FlaF is a flagellar biosynthesis regulatory protein from Hyphomicrobiales, and the sequence used here may cover only one domain. The site was an almost entirely helical surface, mixing leucines and aromatic residues with polar and charged ones.

Target sequence: MVSVRQLSADTLRHREAEFLMASASRLVSIKSDRNTQPQLSDALTDNLHIWNLIVDNLMSEPDCPFSTSLCLQTAALAATVLRYTHDAMHQPAPTAVHLLVTLNRELAAAFCTESTFVT

Starting 65-residue minibinder: MSEYEKRINMMERIVEGYEIAQKAKETAKNPEEIEKAFKELKEFFKEAGLSEEEAEKLAKPFLEL

Here is the predicted structure of the unmutated complex.
């Protein structure tokens, strides 16, 4: 049996995974060139906001299921996301976009497969 | 090690490989050096935990530059 707090945290992680996957799909759908750069910049900005929200949730969660070290590692990945988001917003950078898509998918997978109360 | 921790560590290694590849691409002087960097990058991603298919998808755009 899982606690109400753990069910709420698990639901939040699954919601965050949904946001990450939807954002990855949006990024994949936009070609990286000068004609689509404004659309790409909007998508990249929204993606960064998702990562920032995830880090904020992890750092503010009173009974966070992950160690402080793991939360800080996740925040460091978000800082990496910020750097490559910035790079991709100012000029076509298809390799950076592919990296961001991969990071989104892997974090989403981590949220969907990790459970502190696996039954 | 938890599944979350394993996956976060894999993501850090993927970022490391990407940064190594960016540097190699900036210094490559001919197509042979780019091809070598691509093969090394793909193997690095596989060692980090990506499947052959995912490793190729992530590394392939470096060939197109």
């Amino acid at each position: 049996m899982v606690s109400v707090r753990q069910l709420s945290a698990d639901t939040l992680r699954h919601r965050e995974a949904e946001f990450l996957m939807a954002s990855a799909s949006r990024l994949v759908s936009i070609k990286s060139d000068r004609n689509t750069q404004p659309q790409l910049s909007d998508a990249l900005t929204d993606n960064l906001h998702i990562w920032n929200l995830i880090v904020d949730n992890l750092m503010s969660e009173p009974d966070c299921p992950f160690s402080t070290s793991l939360c800080l590692q996740t925040a460091a990945l978000a800082a990496t996301v910020l750097r490559y988001t910035h790079d991709a917003m100012h000029q076509p950078a298809p390799t950076a976009v592919h990296l961001l898509v991969t990071l989104n998918r892997e974090l989403a997978a981590a949220f969907c497969t990790e459970s502190t109360f696996v039954t | 090690m938890s599944e979350y921790e394993k996956r976060i560590n894999m993501m850090e290694r993927i970022v490391e490989g990407y940064e190594i590849a960016q540097k190699a691409k900036e210094t490559a002087k001919n197509p042979e050096e780019i091809e070598k960097a691509f093969k090394e990058l793909k193997e690095f991603f596989k060692e980090a935990g990506l499947s052959e298919e995912e490793a190729e998808k992530l590394a392939k755009p470096f060939l197109e530059l």

All structures and outcomes were computed, and nothing was measured in a lab. Each variant was made from the reference, meaning the best design so far, and compared with it.

## Variant 1

With the starting design as the baseline, E3L/Y18V/F62Q kept predicted affinity about level. Binder Val18 still touched target Tyr84 and Leu99 but lacked the tyrosine's hydrogen bonds to Thr95 and Ala96. Binder Gln62 bonded to the target's Thr95 backbone, perhaps compensating. The mutations were not kept.

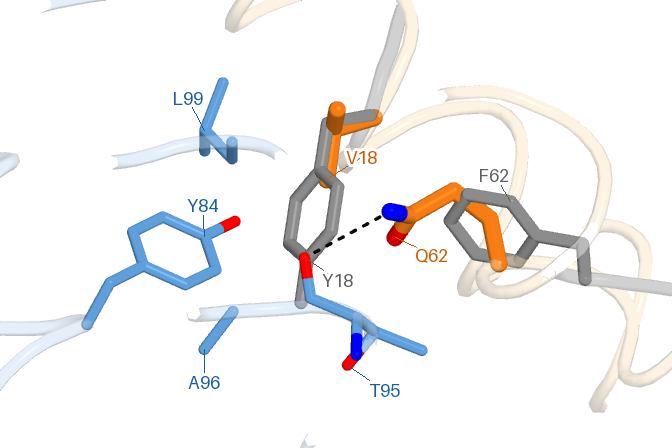
Y18V/F62Q, with old side chains gray, new ones orange, and target Tyr84, Thr95, Ala96 and Leu99 blue. The close-ups each come from a single predicted structure, whose polar contacts are dashed; the text follows the consensus of the predictions, so the two can differ.

## Variant 2

Y4W/E5I/L65F in the binder was expected to lower affinity. Binder Tyr4 had sat among target Phe66, Leu70, Leu107, Ala110 and Phe111 while hydrogen-bonding to Thr74. Tryptophan kept most of that packing but lost this bond and a backbone bond to target Glu114, a plausible cost.

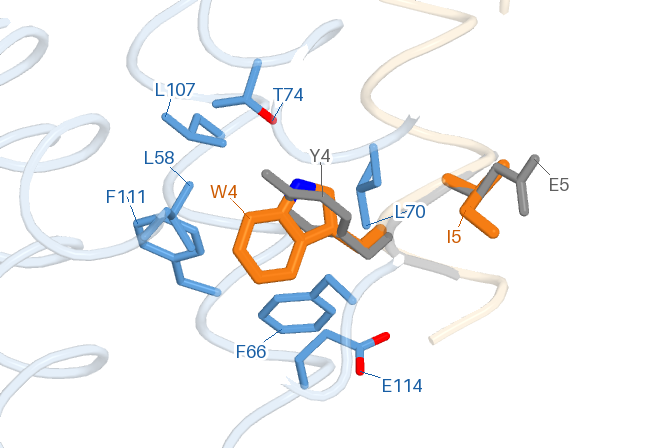
Y4W/E5I beside target Phe66, Leu70 and Thr74.

## Variant 3

When Y4N/V15T/E19M was introduced, the modelled complex was far weaker. The binder could not be placed reliably. Small, polar Asn4 probably could not fill the tyrosine's pocket, and Met19 lacked the charge for a salt bridge with target Arg83.

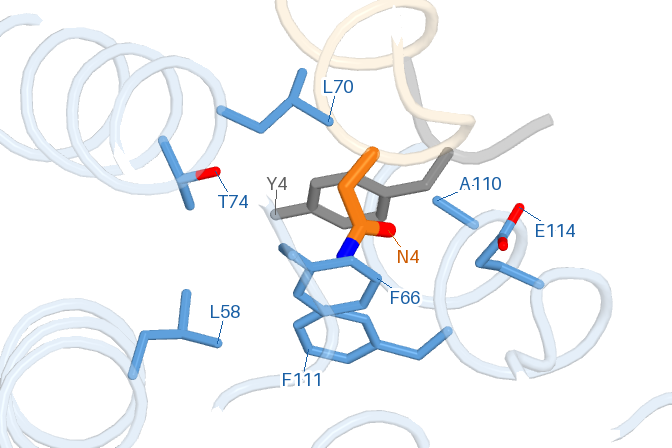
Y4N overlaid on the reference pose, near target Phe66, Thr74 and Phe111.

## Variant 4

Against the reference, Y4M/E12D/E19G sharply lowered predicted affinity. No dependable arrangement emerged. The replaced side chains had hydrogen-bonded to target Thr74, Gln73 and Tyr84, respectively, so the binder's first helix may have lost several attachments at once.

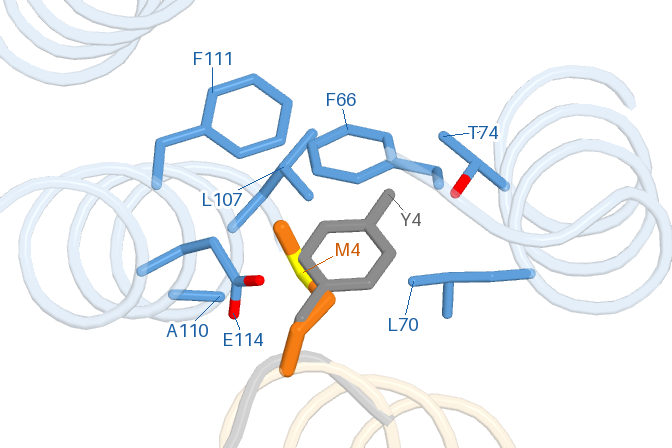
Y4M among target Phe66, Leu70, Thr74 and Phe111.

## Variant 5

R7I/V15Q/Q22E was expected to reduce affinity greatly. The binder's position became uncertain. Isoleucine could not reproduce binder Arg7's salt bridge to target Glu106, and glutamine put a longer, polar group where binder Val15 had met target Thr80 and Leu103.

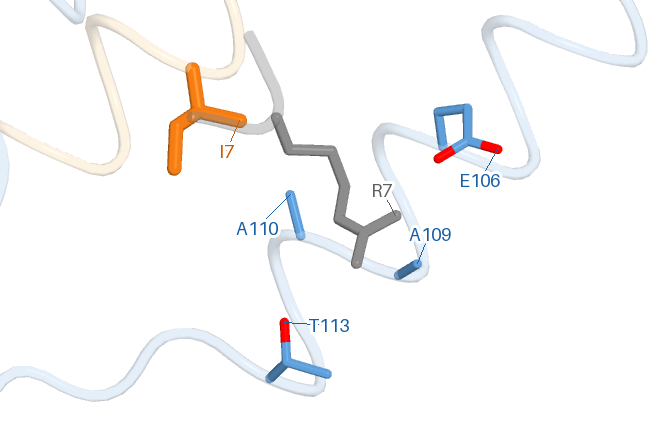
R7I superimposed on the reference pose, near target Glu106, Ala109 and Ala110.

## Variant 6

With E5L/E12D/L58F introduced, the predicted complex was tighter, and this variant became the reference. Binder position 58 shifted its contact from target His98 to Thr102, which binder Ile14 now also touched. Added packing may have outweighed the shorter Asp12's loss of a hydrogen bond to target Gln73.

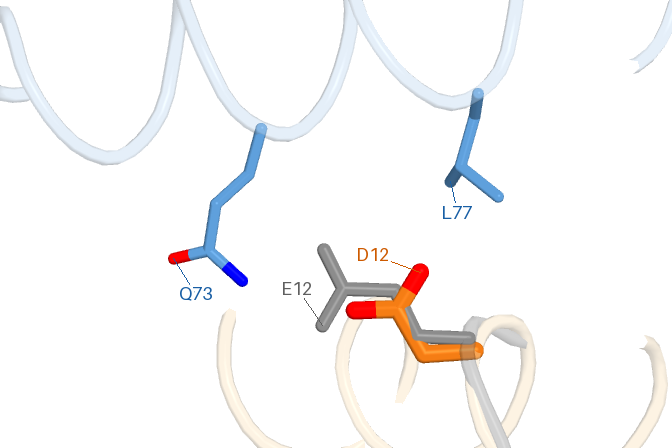
E12D beside target Gln73 and Leu77.

## Variant 7

Relative to the new reference, Y4W/I8T/E19Y lowered computed affinity severely. The new contacts were too uncertain to read. Besides exchanging Tyr4 again, the binder gave up Ile8, which had rested against target Leu70, Gln73 and Leu77, for a smaller, more polar residue.

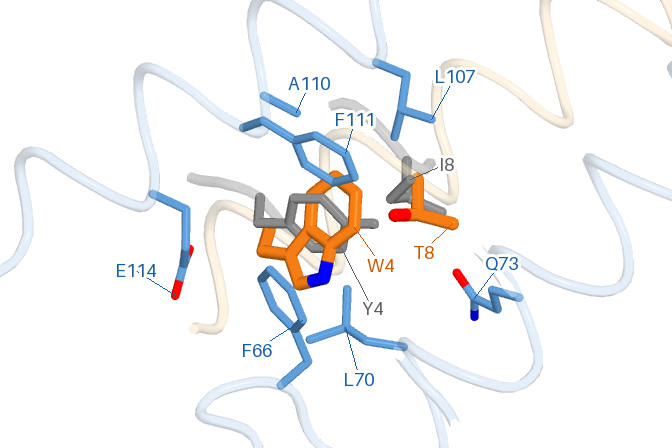
Y4W/I8T near target Phe66, Leu70 and Gln73.

## Variant 8

L5E/D12R/P61N was expected to raise affinity, and all three mutations were carried forward. Binder Arg12 restored a hydrogen bond to target Gln73, and binder Asn61 added one to target His98, where proline had only packed. Either bond could have helped. Binder position 5 touched target Leu70 as before.

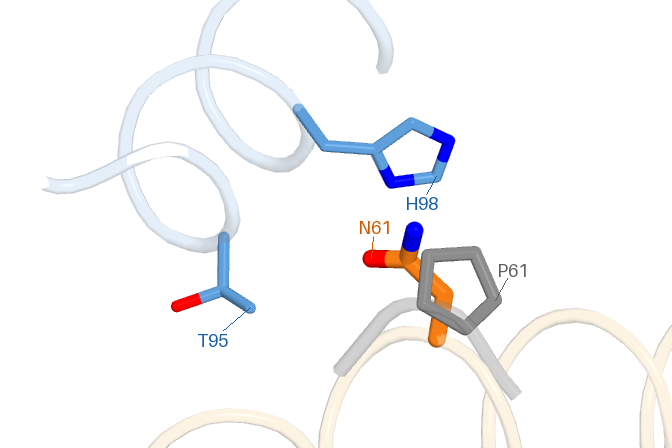
P61N beside target Thr95 and His98.

## Variant 9

Once M10L/F58W/F62L was introduced, the modelled complex was much weaker. Binder Trp58 kept its predecessor's partners, but Leu62 lost the phenylalanine's contact with target Leu99, and Leu10 only grazed target Glu106. Binder Ile14 also left target Thr102, suggesting generally looser packing.

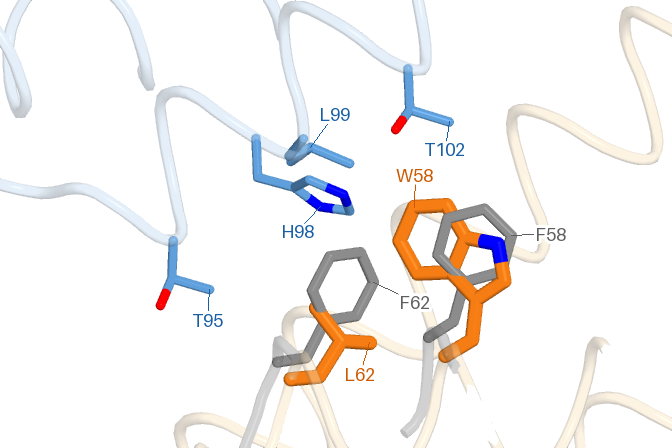
F58W/F62L facing target His98, Leu99 and Thr102.

## Variant 10

Compared with the reference, R7H/V15A/E19I cut predicted affinity steeply. The salt bridges to target Glu106 and Arg83 disappeared, although binder His7 still hydrogen-bonded to the former. Binder Ala15 hardly reached the surface that valine had covered. Any of these losses could have contributed.

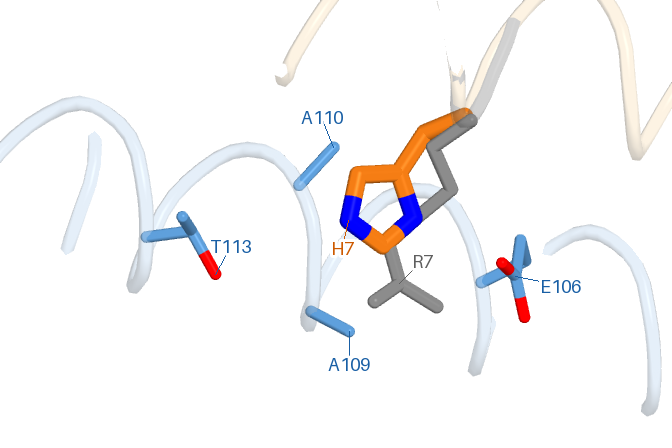
R7H beside target Glu106, Ala109 and Ala110.

## Variant 11

N9R/R12Q/F58L in the binder was expected to increase affinity, and this variant became the reference. Binder Gln12 kept the hydrogen bond to target Gln73, while Arg9 and Leu58 of the binder made little contact. Elsewhere, binder Tyr18 regained bonds to target Thr95 and Ala96, and binder Asn61 lost its bond to target His98. The mutated residues' own contacts did not explain the gain.

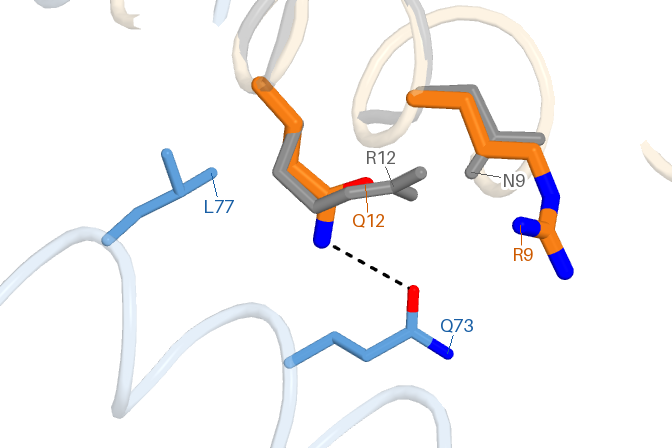
N9R/R12Q near target Gln73 and Leu77.

## Variant 12

When V15A/N61P/E64G was introduced, the computed complex was far weaker. Binder Ala15 lost valine's close fit against target Thr80 and Leu103, and binder Gly64 lost contact with target Thr95. Binder Pro61 still touched target His98. Both variants carrying V15A fell steeply, suggesting that alanine was too small, though it was never tested alone.

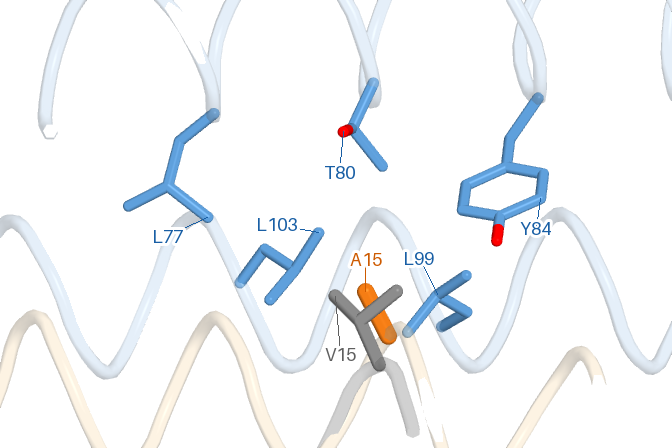
V15A facing target Thr80, Leu99 and Leu103.

## Variant 13

With the reference as the baseline, I8L/E19D/L58M lowered predicted affinity. Binder Leu8 only brushed target Leu77, and binder Asp19 kept the hydrogen bond to target Tyr84 but lost the Arg83 salt bridge. Branching and reach seemed to matter even when the chemistry was conserved.

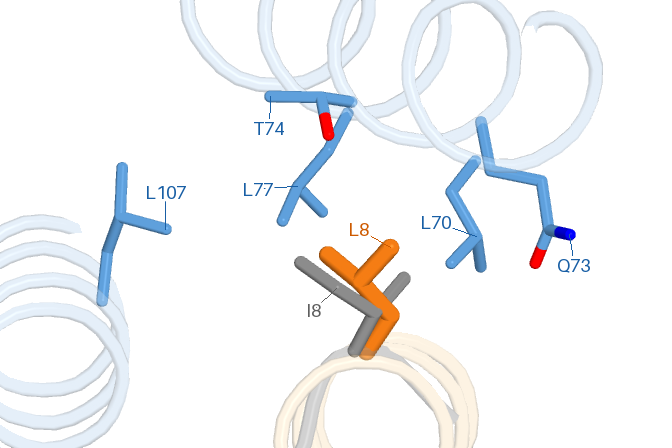
I8L near target Leu70, Gln73, Thr74 and Leu77.

## Variant 14

Y4F/Q12E/Y18L was expected to lower affinity greatly. Binder Phe4 occupied the same pocket but had no hydroxyl for target Thr74. Hydrogen bonds to target Gln73, Tyr84, Thr95 and Ala96 also vanished, so the remaining hydrophobic packing apparently could not make up for the polar contacts.

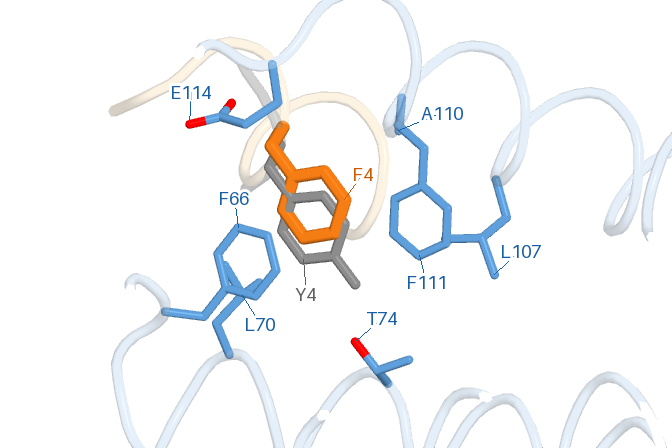
Y4F among target Phe66, Thr74, Leu107 and Phe111.

## Variant 15

With I14L/Y18L/N61S in place, the modelled complex was weaker. Binder Leu18 again lacked the bonds to target Thr95 and Ala96, and binder position 14 moved from target Thr102 to Leu103. A new hydrogen bond from binder Ser61 to target His98 may have softened the loss.

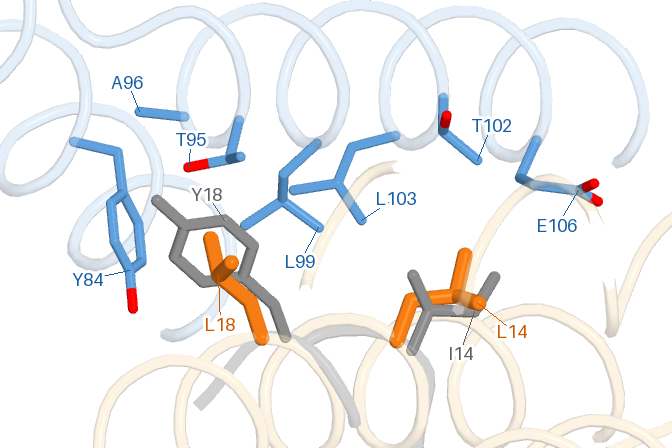
I14L/Y18L beside target Tyr84, Thr95, Thr102 and Leu103.

## Variant 16

Against the reference, E3N/V15F/F62L reduced predicted affinity drastically. No trustworthy binding geometry remained. Binder Phe15 may have been too bulky for the space by target Thr80 and Leu103, though the binder also lost the Phe62 ring that had touched target Leu99.

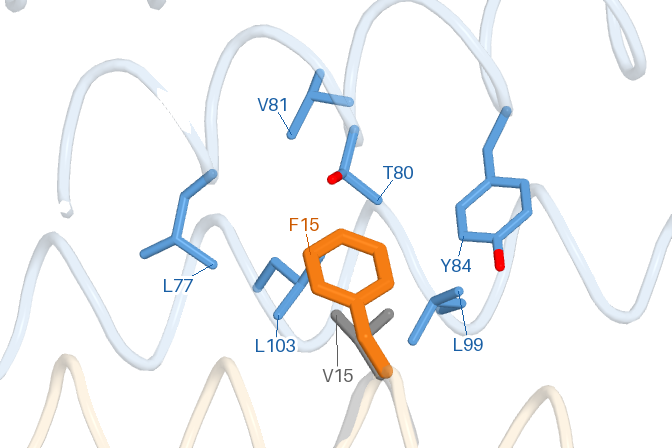
V15F near target Thr80, Val81, Tyr84 and Leu103.

## Variant 17

R7Q/I8R/F62R was expected to weaken affinity severely. The binder's placement was unresolved. Arginines replaced hydrophobic residues that had faced target Leu77 and Leu99, probably poor surroundings for a charge, and neutral Gln7 could not form the salt bridge to target Glu106.

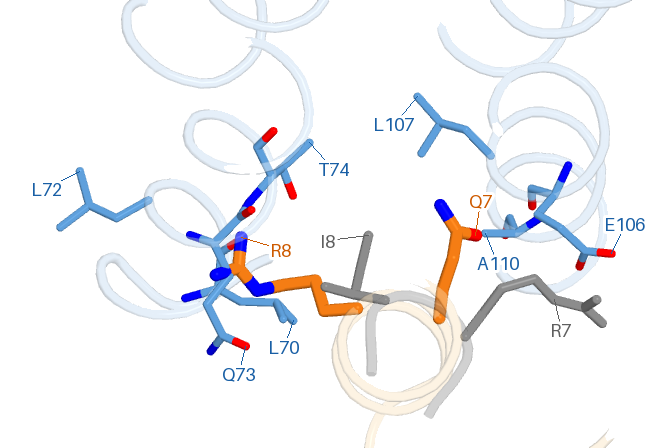
R7Q/I8R laid onto the reference pose, near target Leu70, Gln73 and Glu106.

## The final design and what the predictions favored

Variant 11 was the best design overall: MSEYEKRIRMMQRIVEGYEIAQKAKETAKNPEEIEKAFKELKEFFKEAGLSEEEAEKLAKNFLEL

Its predicted binding was far better than that of the start. Because binder positions 5 and 58 had reverted, the net change was only N9R/E12Q/P61N. Mutations always came in groups, so none could be credited individually.

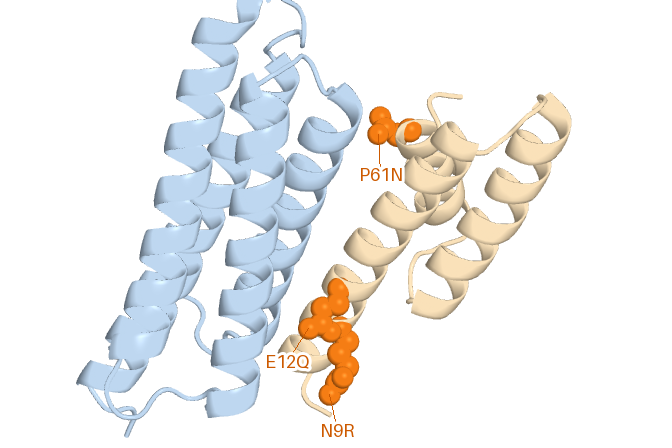
The final complex, with the target pale blue, the binder pale orange and side chains that differ from the start as orange spheres.

The predictions favored a binder whose first helix carried a tyrosine at each end of the site, combining ring packing with hydrogen bonding. Binder Tyr4 filled the pocket around target Phe66 and Phe111 and bonded to Thr74. Binder Tyr18 lay against target Tyr84 and Leu99 and bonded to Thr95 and Ala96, although its loss was tolerated once, alongside E3L/F62Q.

Between the tyrosines, the preference was for medium-sized hydrophobic side chains: binder Ile8, Met11 (never varied), Ile14 and Val15 covered target Leu77, Thr80, Thr102 and Leu103. Long charged side chains suited the flanks, pairing binder Arg7 with target Glu106 and binder Glu19 with target Arg83. Binder Gln12 gave target Gln73 a polar partner, while Asn61 and Phe62 in the binder's third helix met target His98 and Leu99.

The predictions disfavored variants that replaced binder Tyr4 or Ile8, removed either salt bridge, put leucine at binder position 18 or 62, or made binder position 15 smaller, bulkier or polar.